The target is a BlaI/MecI/CopY family transcriptional regulator from Cytophagales.

Target sequence: MEALNHSEETIMRILWDIGEGVVHDIIARLSDPKPPYTTVSSIIRVLEKKGYVLHKAYGRTYVYLPAISKEEYGKRSFTDLVGYYFNGSPKNVLSFLVEENELKEDELEELRQLIEKFNQNKPAQE

Starting binder sequence: SPELRFLAGPTEFYLDLAERDPQGFIYAATVALLLRQKAREAGDPAAERRGREFFRETLERARRQ

Predicted structure:
């Protein structure tokens, strides 16, 4: 699946927030100065071609919605990022970066507590 | 630098994941620390400051879970 550029990702974030919308719904959420309708519509069609967006037809009006979840996009983006910087070997990436970044002791403790919290909340058979 | 723009572009996206999902927290924390490291290597103190803020907000968002 092709990567998103900045404009495409901005539109996807809007669609993930609103759930679905027509082109004007998306334009209303963009920063000023707002792009022309045809510019936004063209980007949405590219997003459809890339497999990120679907449409529903209501008469002559298309309503657009995400084809993939924000969570799935996040996982793919993380995997690509890790592959780029760590040659496709993601294990212990966070631990490595913690060591490289010289975190303050309070940041380290909070990070450890959150990781432990989420591990303890796993289903009982784990 | 182009790497810094690539890393910084999806910040709000990762912060939202950190608030909603334990795995999203891991993703967001990793990206924030990578941004801090790459900004420091590039000698870009504004980007490094943004990375530190991103990491702290990631922790705050995850705490709301």
């Amino acid at each position: 699946m092709e990567a998103l550029n900045h404009s495409e990702e901005t539109i996807m974030r809007i669609l993930w927030d609103i759930g679905e919308g027509v082109v004007h719904d998306i334009i209303a959420r963009l920063s000023d100065p707002k792009p022309p309708y045809t510019t936004v519509s063209s980007i949405i069609r590219v997003l459809e071609k890339k497999g990120y967006v679907l449409h529903k037809a209501y008469g002559r009006t298309y309503v657009y919605l995400p084809a993939i979840s924000k969570e799935e996009y996040g996982k793919r983006s993380f995997t690509d990022l890790v592959g780029y910087y760590f040659n496709g070997s993601p294990k212990n990436v966070l631990s490595f970066l913690v060591e490289e970044n010289e975190l303050k002791e309070d940041e380290l403790e909070e990070l450890r507590q959150l990781i432990e919290k989420f591990n303890q909340n796993k289903p009982a058979q784990e | 630098s182009p790497e810094l723009r690539f890393l910084a572009g999806p910040t709000e996206f990762y912060l939202d994941l950190a608030e909603r999902d334990p795995q999203g927290f891991i993703y967001a924390a990793t990206v924030a620390l990578l941004l801090r490291q790459k900004a420091r290597e590039a000698g870009d103190p504004a980007a490094e400051r943004r990375g530190r803020e991103f990491f702290r907000e990631t922790l705050e968002r995850a705490r709301r879970q």

Every structure and outcome here is a computed prediction, and none is a measurement.

## Step 1: L7M and L59F

The binder receives L7M in helix 1 and L59F in helix 3, and ranks worse than the start, which remains the current lead. Binder L7 touches target L81 and Y85, while binder L59 lies against target E110, L111 and L114. A rigid ring may fit poorly there, but the variant has no reliable bound structure to inspect.

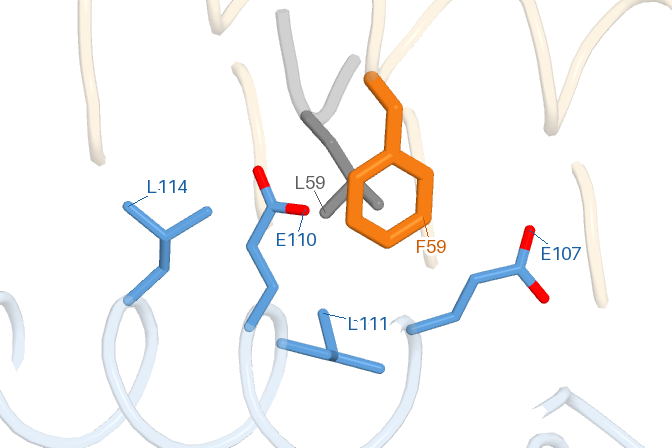
L59F beside target E107, E110, L111 and L114, with the old side chain gray, the new orange and target residues blue. Dashes in these pictures mark polar contacts in a single prediction; the text goes by what most predictions agree on, which may be fewer bonds.

## Step 2: D16Y and K38M

With D16Y in helix 1 and K38M in helix 2, predicted binding is essentially unchanged, and neither is kept. The tyrosine trades a salt bridge to target K70 for packing on target R13, W16 and K70 and hydrogen bonds to D17 and the R13 backbone, perhaps an even exchange. Methionine, like lysine, rests on target Y85.

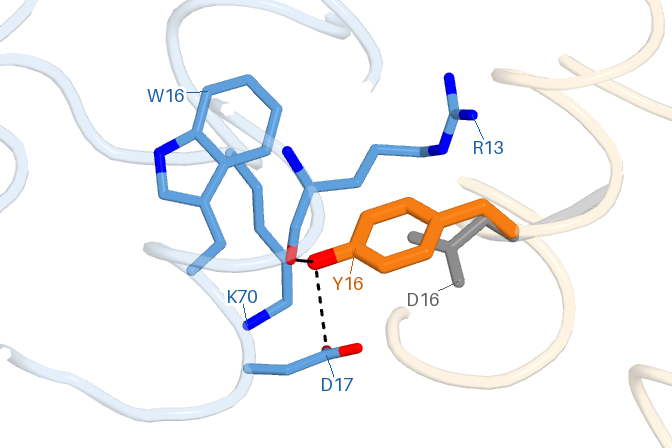
D16Y near target R13, W16, D17 and K70, with the old binder overlaid on the new pose.

## Step 3: Y27P and E60D

Combining Y27P in helix 2 with E60D in helix 3 ranks better and gives a new current lead. Tyrosine spans target G74, K75 and F78, whereas proline touches only F78. Binder T30 now also reaches target F86 and V93, so the compact proline may let the helix settle differently. Binder position 60 makes no stable contact either way, though its contribution cannot be excluded.

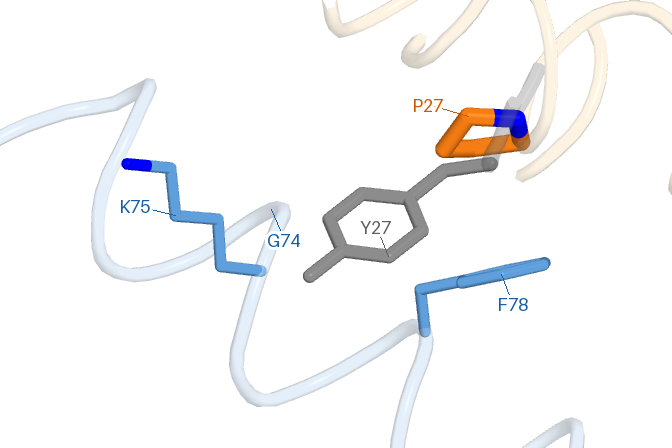
Y27P with target G74, K75 and F78.

## Step 4: R36K and R63Y

R36K in helix 2 and R63Y in helix 3 make predicted binding far weaker and are discarded. In the current lead, binder R36 hydrogen-bonds to the target E100 backbone, and binder R63 forms a salt bridge with target E110. Lysine has less reach and tyrosine lacks the charge, but without a dependable pose either explanation is tentative.

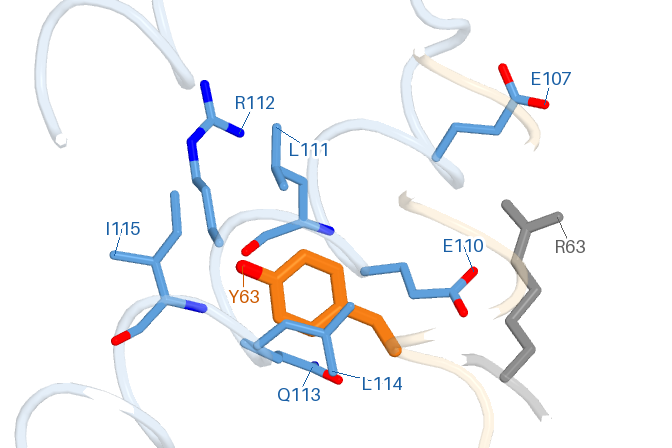
R63Y overlaid on the earlier pose, near target E107, E110 and L114.

## Step 5: E3Y and Q23I

The pair E3Y in helix 1 and Q23I in helix 2 ranks far worse and is dropped. Binder E3 hydrogen-bonds to target Y85, and binder Q23 touches target F118. Both replacements reduce polarity, but the variant cannot be placed confidently, leaving the cause unclear.

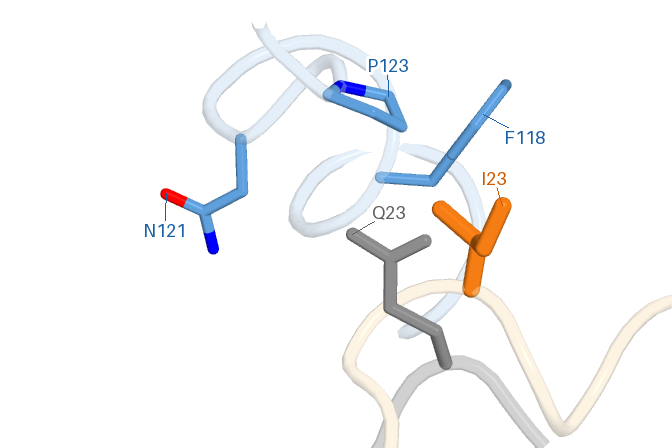
Q23I with target F118, N121 and P123.

## Step 6: L34F and Q37Y

A design carrying L34F and Q37Y, both in helix 2, is expected to be a much weaker binder, so the current lead stands. Binder L34 nestles against target L81, Y85 and F96, while binder Q37 only grazes target F96 and E100. Two added rings may crowd this surface, although no trustworthy complex emerges.

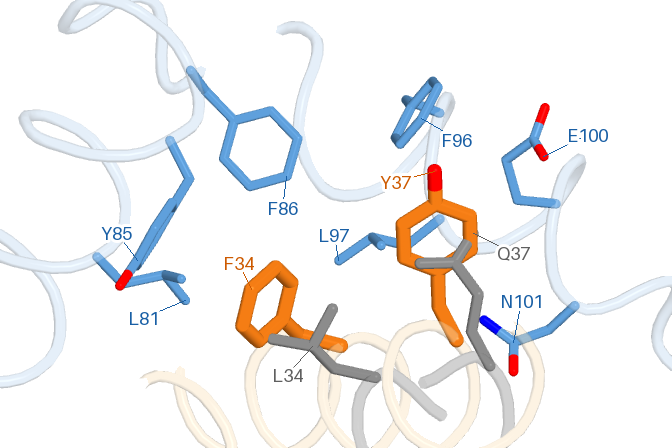
L34F and Q37Y among target L81, Y85, F96 and E100.

## Step 7: E3L and Y14F

Helix 1 takes E3L and Y14F, which together rank far worse and are not kept. Binder Y14 both packs against target G74 and F78 and hydrogen-bonds to their backbone. Phenylalanine lacks the necessary hydroxyl, just as leucine cannot reproduce the bond from binder E3 to target Y85. These losses plausibly matter, though the variant's pose is uncertain.

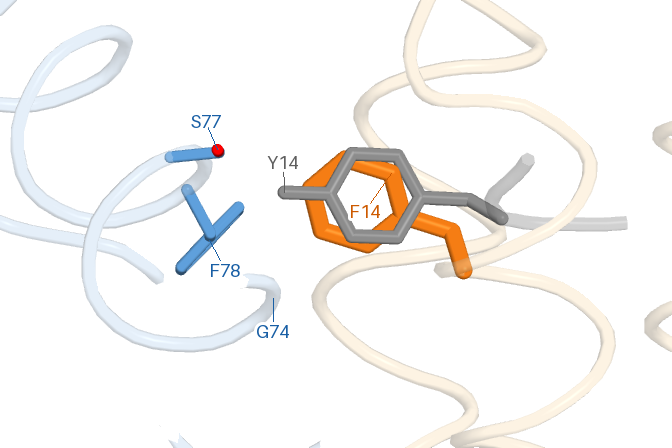
Y14F with target G74, S77 and F78.

## Step 8: L34I

The single replacement L34I in helix 2 leaves predicted binding far weaker, and leucine stays. Leucine contacts target L81, Y85 and F96, whereas the isoleucine variant finds no convincing placement. Isoleucine is equally large but branches nearer the backbone and favors helices less, suggesting that hydrophobicity alone is insufficient here.

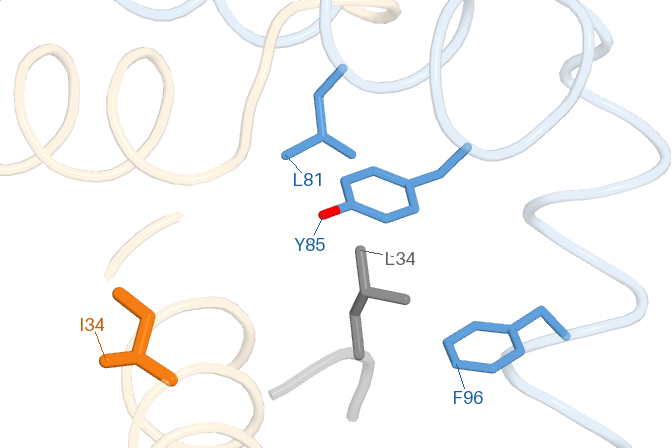
L34I overlaid on the earlier pose, beside target L81, Y85 and F96.

## Step 9: P10K

P10K, alone in helix 1, ranks far better and enters the current lead. Proline makes no lasting target contact, but lysine forms a salt bridge with target E9 and hydrogen bonds to target Y73 and S77. Its long, positively charged side chain appears well matched to this polar cluster. Removing a proline may also steady the helix.

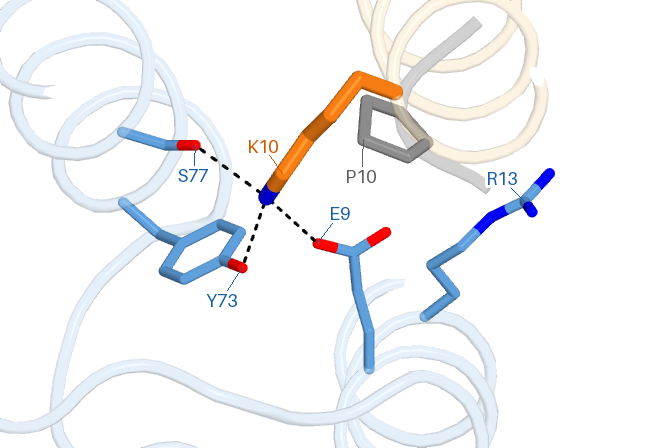
P10K with target E9, R13, Y73 and S77.

## Step 10: F6W and F13K

Predicted binding is far weaker with F6W and F13K in helix 1, and both are rejected. Binder F13 packs among target R13, W16, K70, Y73 and G74; lysine exchanges all this for a salt bridge to target E9, and binder K10 loses its bond to target Y73. These losses probably outweigh the tryptophan's new contact with target L81 and Y85.

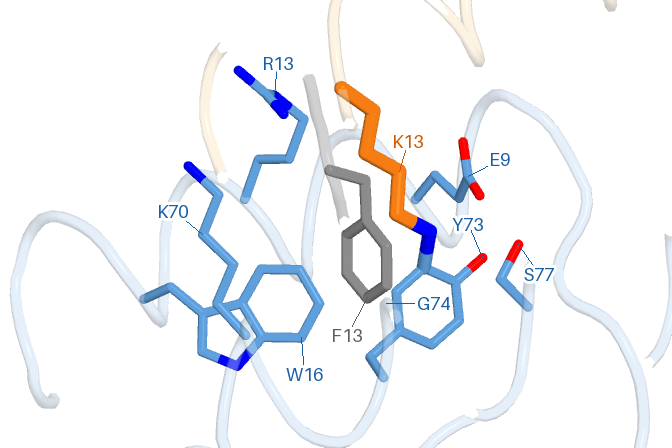
F13K among target E9, R13, W16, K70 and Y73.

## Step 11: P27M and T30W

Enlarging two helix 2 residues through P27M and T30W ranks worse, leaving the current lead unchanged. Methionine touches target F78 just as proline does. Tryptophan keeps threonine's contacts with target F78 and V93, but exchanges F86 for L94 and L97. Binder V31 also loses target L81, hinting that the bulk displaces neighboring packing.

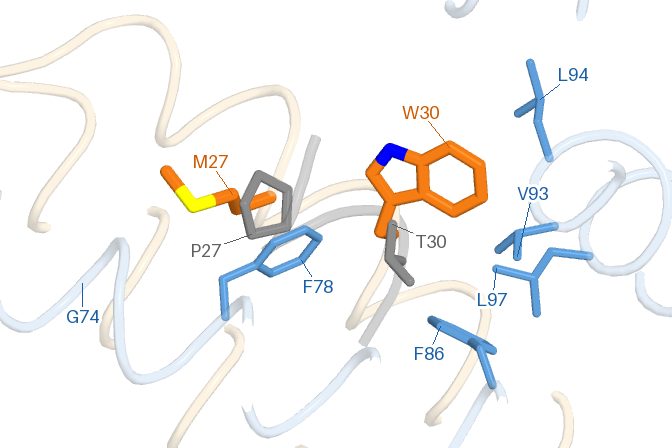
T30W and P27M with target F78, F86, V93, L94 and L97.

## Step 12: G9R and R63K

G9R in helix 1 and R63K in helix 3 give stronger predicted binding, and both join the current lead. Where glycine merely brushes target E9, arginine lies against target H6 and hydrogen-bonds to it. Lysine preserves the salt bridge to target E110 and adds packing there. Either replacement could supply the gain.

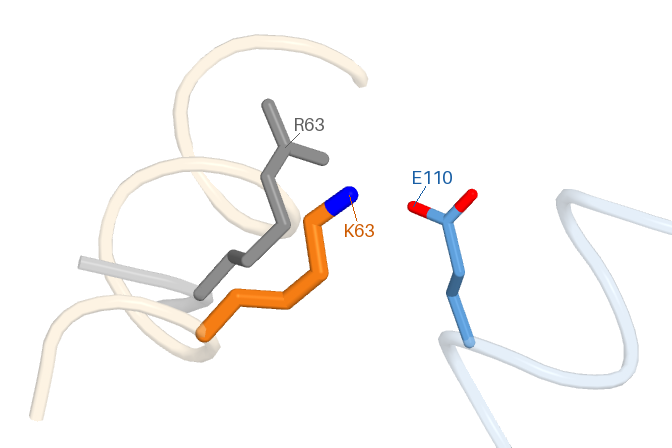
R63K beside target E110.

## Step 13: Y14H and K38L

The design with Y14H in helix 1 and K38L in helix 2 ranks about the same and is not adopted. Histidine retains packing on target G74 but loses F78 and the backbone hydrogen bonds, while leucine maintains lysine's contact with target Y85. New interactions, including a salt bridge from binder E12 to target R13, may compensate.

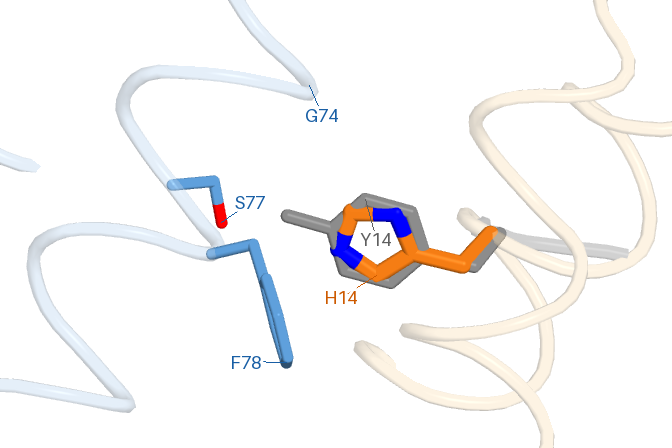
Y14H with target G74, S77 and F78.

## Step 14: K10Q and T30R

K10Q in helix 1 with T30R in helix 2 is expected to make a far weaker binder, and neither is retained. Glutamine still bonds to target S77 but loses lysine's links to E9 and Y73. Arginine keeps target F78 but loses F86 and V93. Removing charge beside an acid and adding it to a hydrophobic patch are both likely costs.

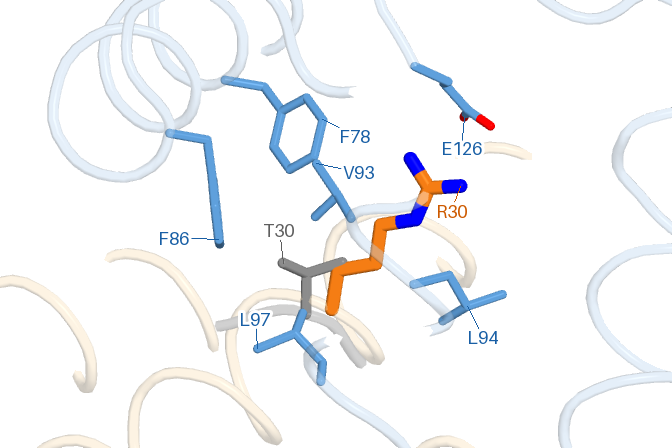
T30R with target F78, F86, V93, L94 and L97.

## Step 15: F13S and L34W

Together, F13S in helix 1 and L34W in helix 2 rank far worse and are set aside. Serine holds none of the phenylalanine's contacts around target W16 and Y73, and binder D16 loses its salt bridge to target K70. Tryptophan keeps target Y85 and F86 while trading F96 for L81 and L97. The vacated aromatic site is a plausible cause, though tryptophan may contribute.

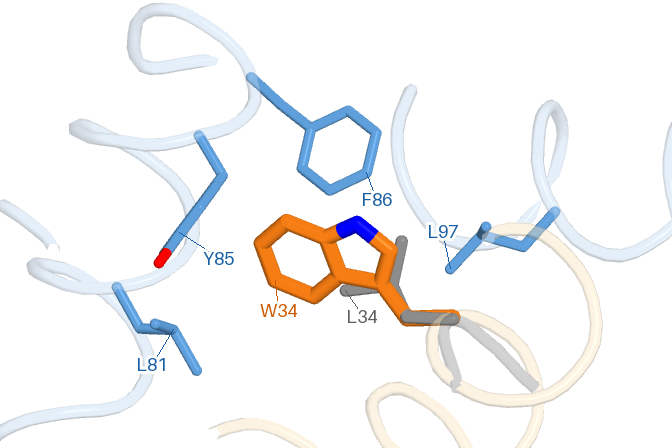
L34W near target L81, Y85, F86 and L97, with the old binder overlaid on the new pose.

## Step 16: L7Y and L33V

After L7Y in helix 1 and L33V in helix 2, predicted binding is much weaker, so both leucines stay. Tyrosine adds a hydrogen bond to target Y85, and valine touches target L97 and E100 as well as F96. These local gains do not explain the result. Losses elsewhere might: binder E3 no longer bonds to target Y85, and binder Y14 stops packing against target F78.

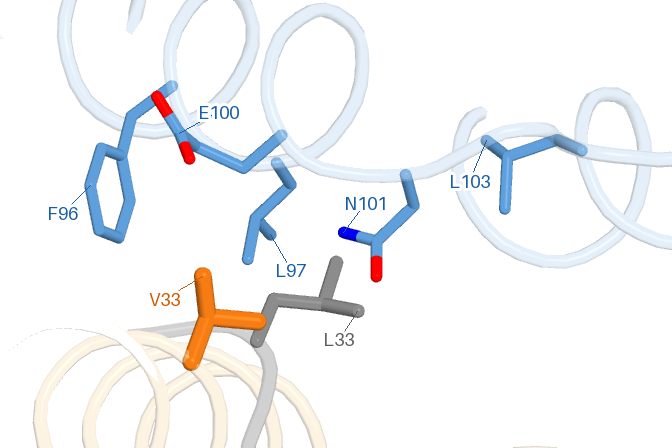
L33V with target F96, L97 and E100.

## Step 17: L34Y and F55R

L34Y in helix 2 and F55R in helix 3 rank far worse, and the current lead holds. Tyrosine meets the same target residues as leucine: Y85, F86 and F96. Arginine abandons the phenylalanine's contacts with target L103 and L111 to touch target E102 and bond to its backbone. Lost hydrophobic packing may be responsible, but so may a poorer fit of the tyrosine.

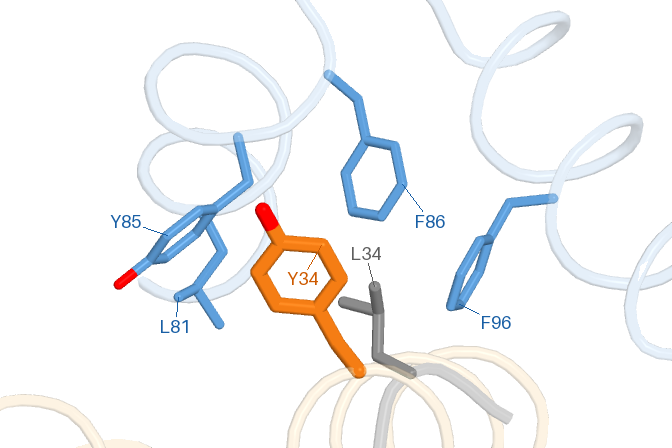
L34Y with target L81, Y85, F86 and F96.

## Step 18: E12Y and R56H

With E12Y in helix 1 and R56H in helix 3, the design is expected to be a weaker binder and is not kept. Tyrosine turns a glancing contact with target R13 into packing. Histidine touches and hydrogen-bonds to target E107, but gives up arginine's salt bridge to target E110. Binder R9 also loses its bond to target H6, so the exchange may be unfavorable overall.

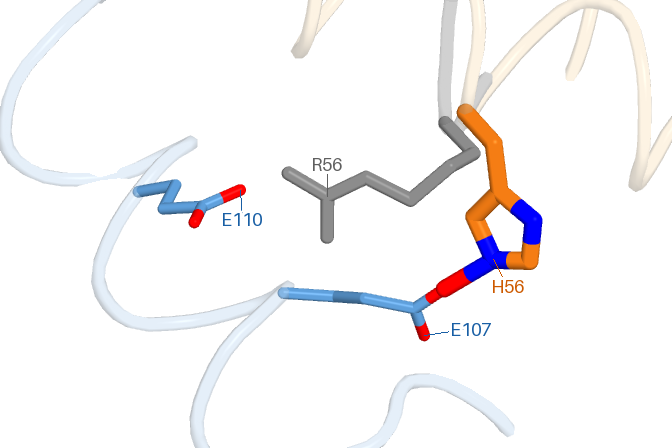
R56H with target E107 and E110.

## What the target wants from a binder

The best design comes from step 12. It carries G9R, P10K, Y27P, E60D and R63K, ranks far better than the start, and has a confidently predicted interface.

Final binder sequence: SPELRFLARKTEFYLDLAERDPQGFIPAATVALLLRQKAREAGDPAAERRGREFFRETLDRAKRQ

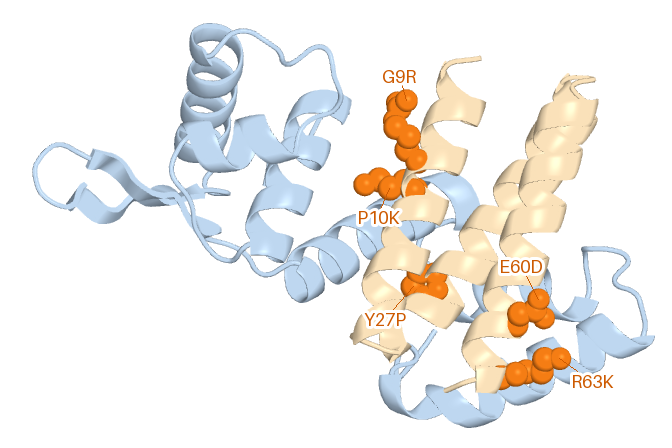
The final complex, with the target pale blue, the binder pale orange and side chains that differ from the start as orange spheres.

In binder helix 1, the predictions most clearly favor lysine at position 10, facing target E9, Y73 and S77. They also support an aromatic ring at 13, against target W16 and Y73, and possibly arginine at 9, beside target H6. A polar ring appears to suit position 14, near target G74.

In helix 2, they favor compact residues at binder positions 27 and 30 against target F78, and leucine at 34 among target Y85, F86 and F96. In helix 3, they favor keeping hydrophobic binder F55 and L59 against target L111, with positive charges at 56 and 63 beside target E110.

The predictions discourage isoleucine at binder position 34, and every design with an aromatic residue there also ranks far worse. Paired replacements, which give less certain evidence, further argue against bulk or charge at 30 and against polar substitutes for the phenylalanines at 13 and 55. New contacts appear most useful when they leave the existing packing intact.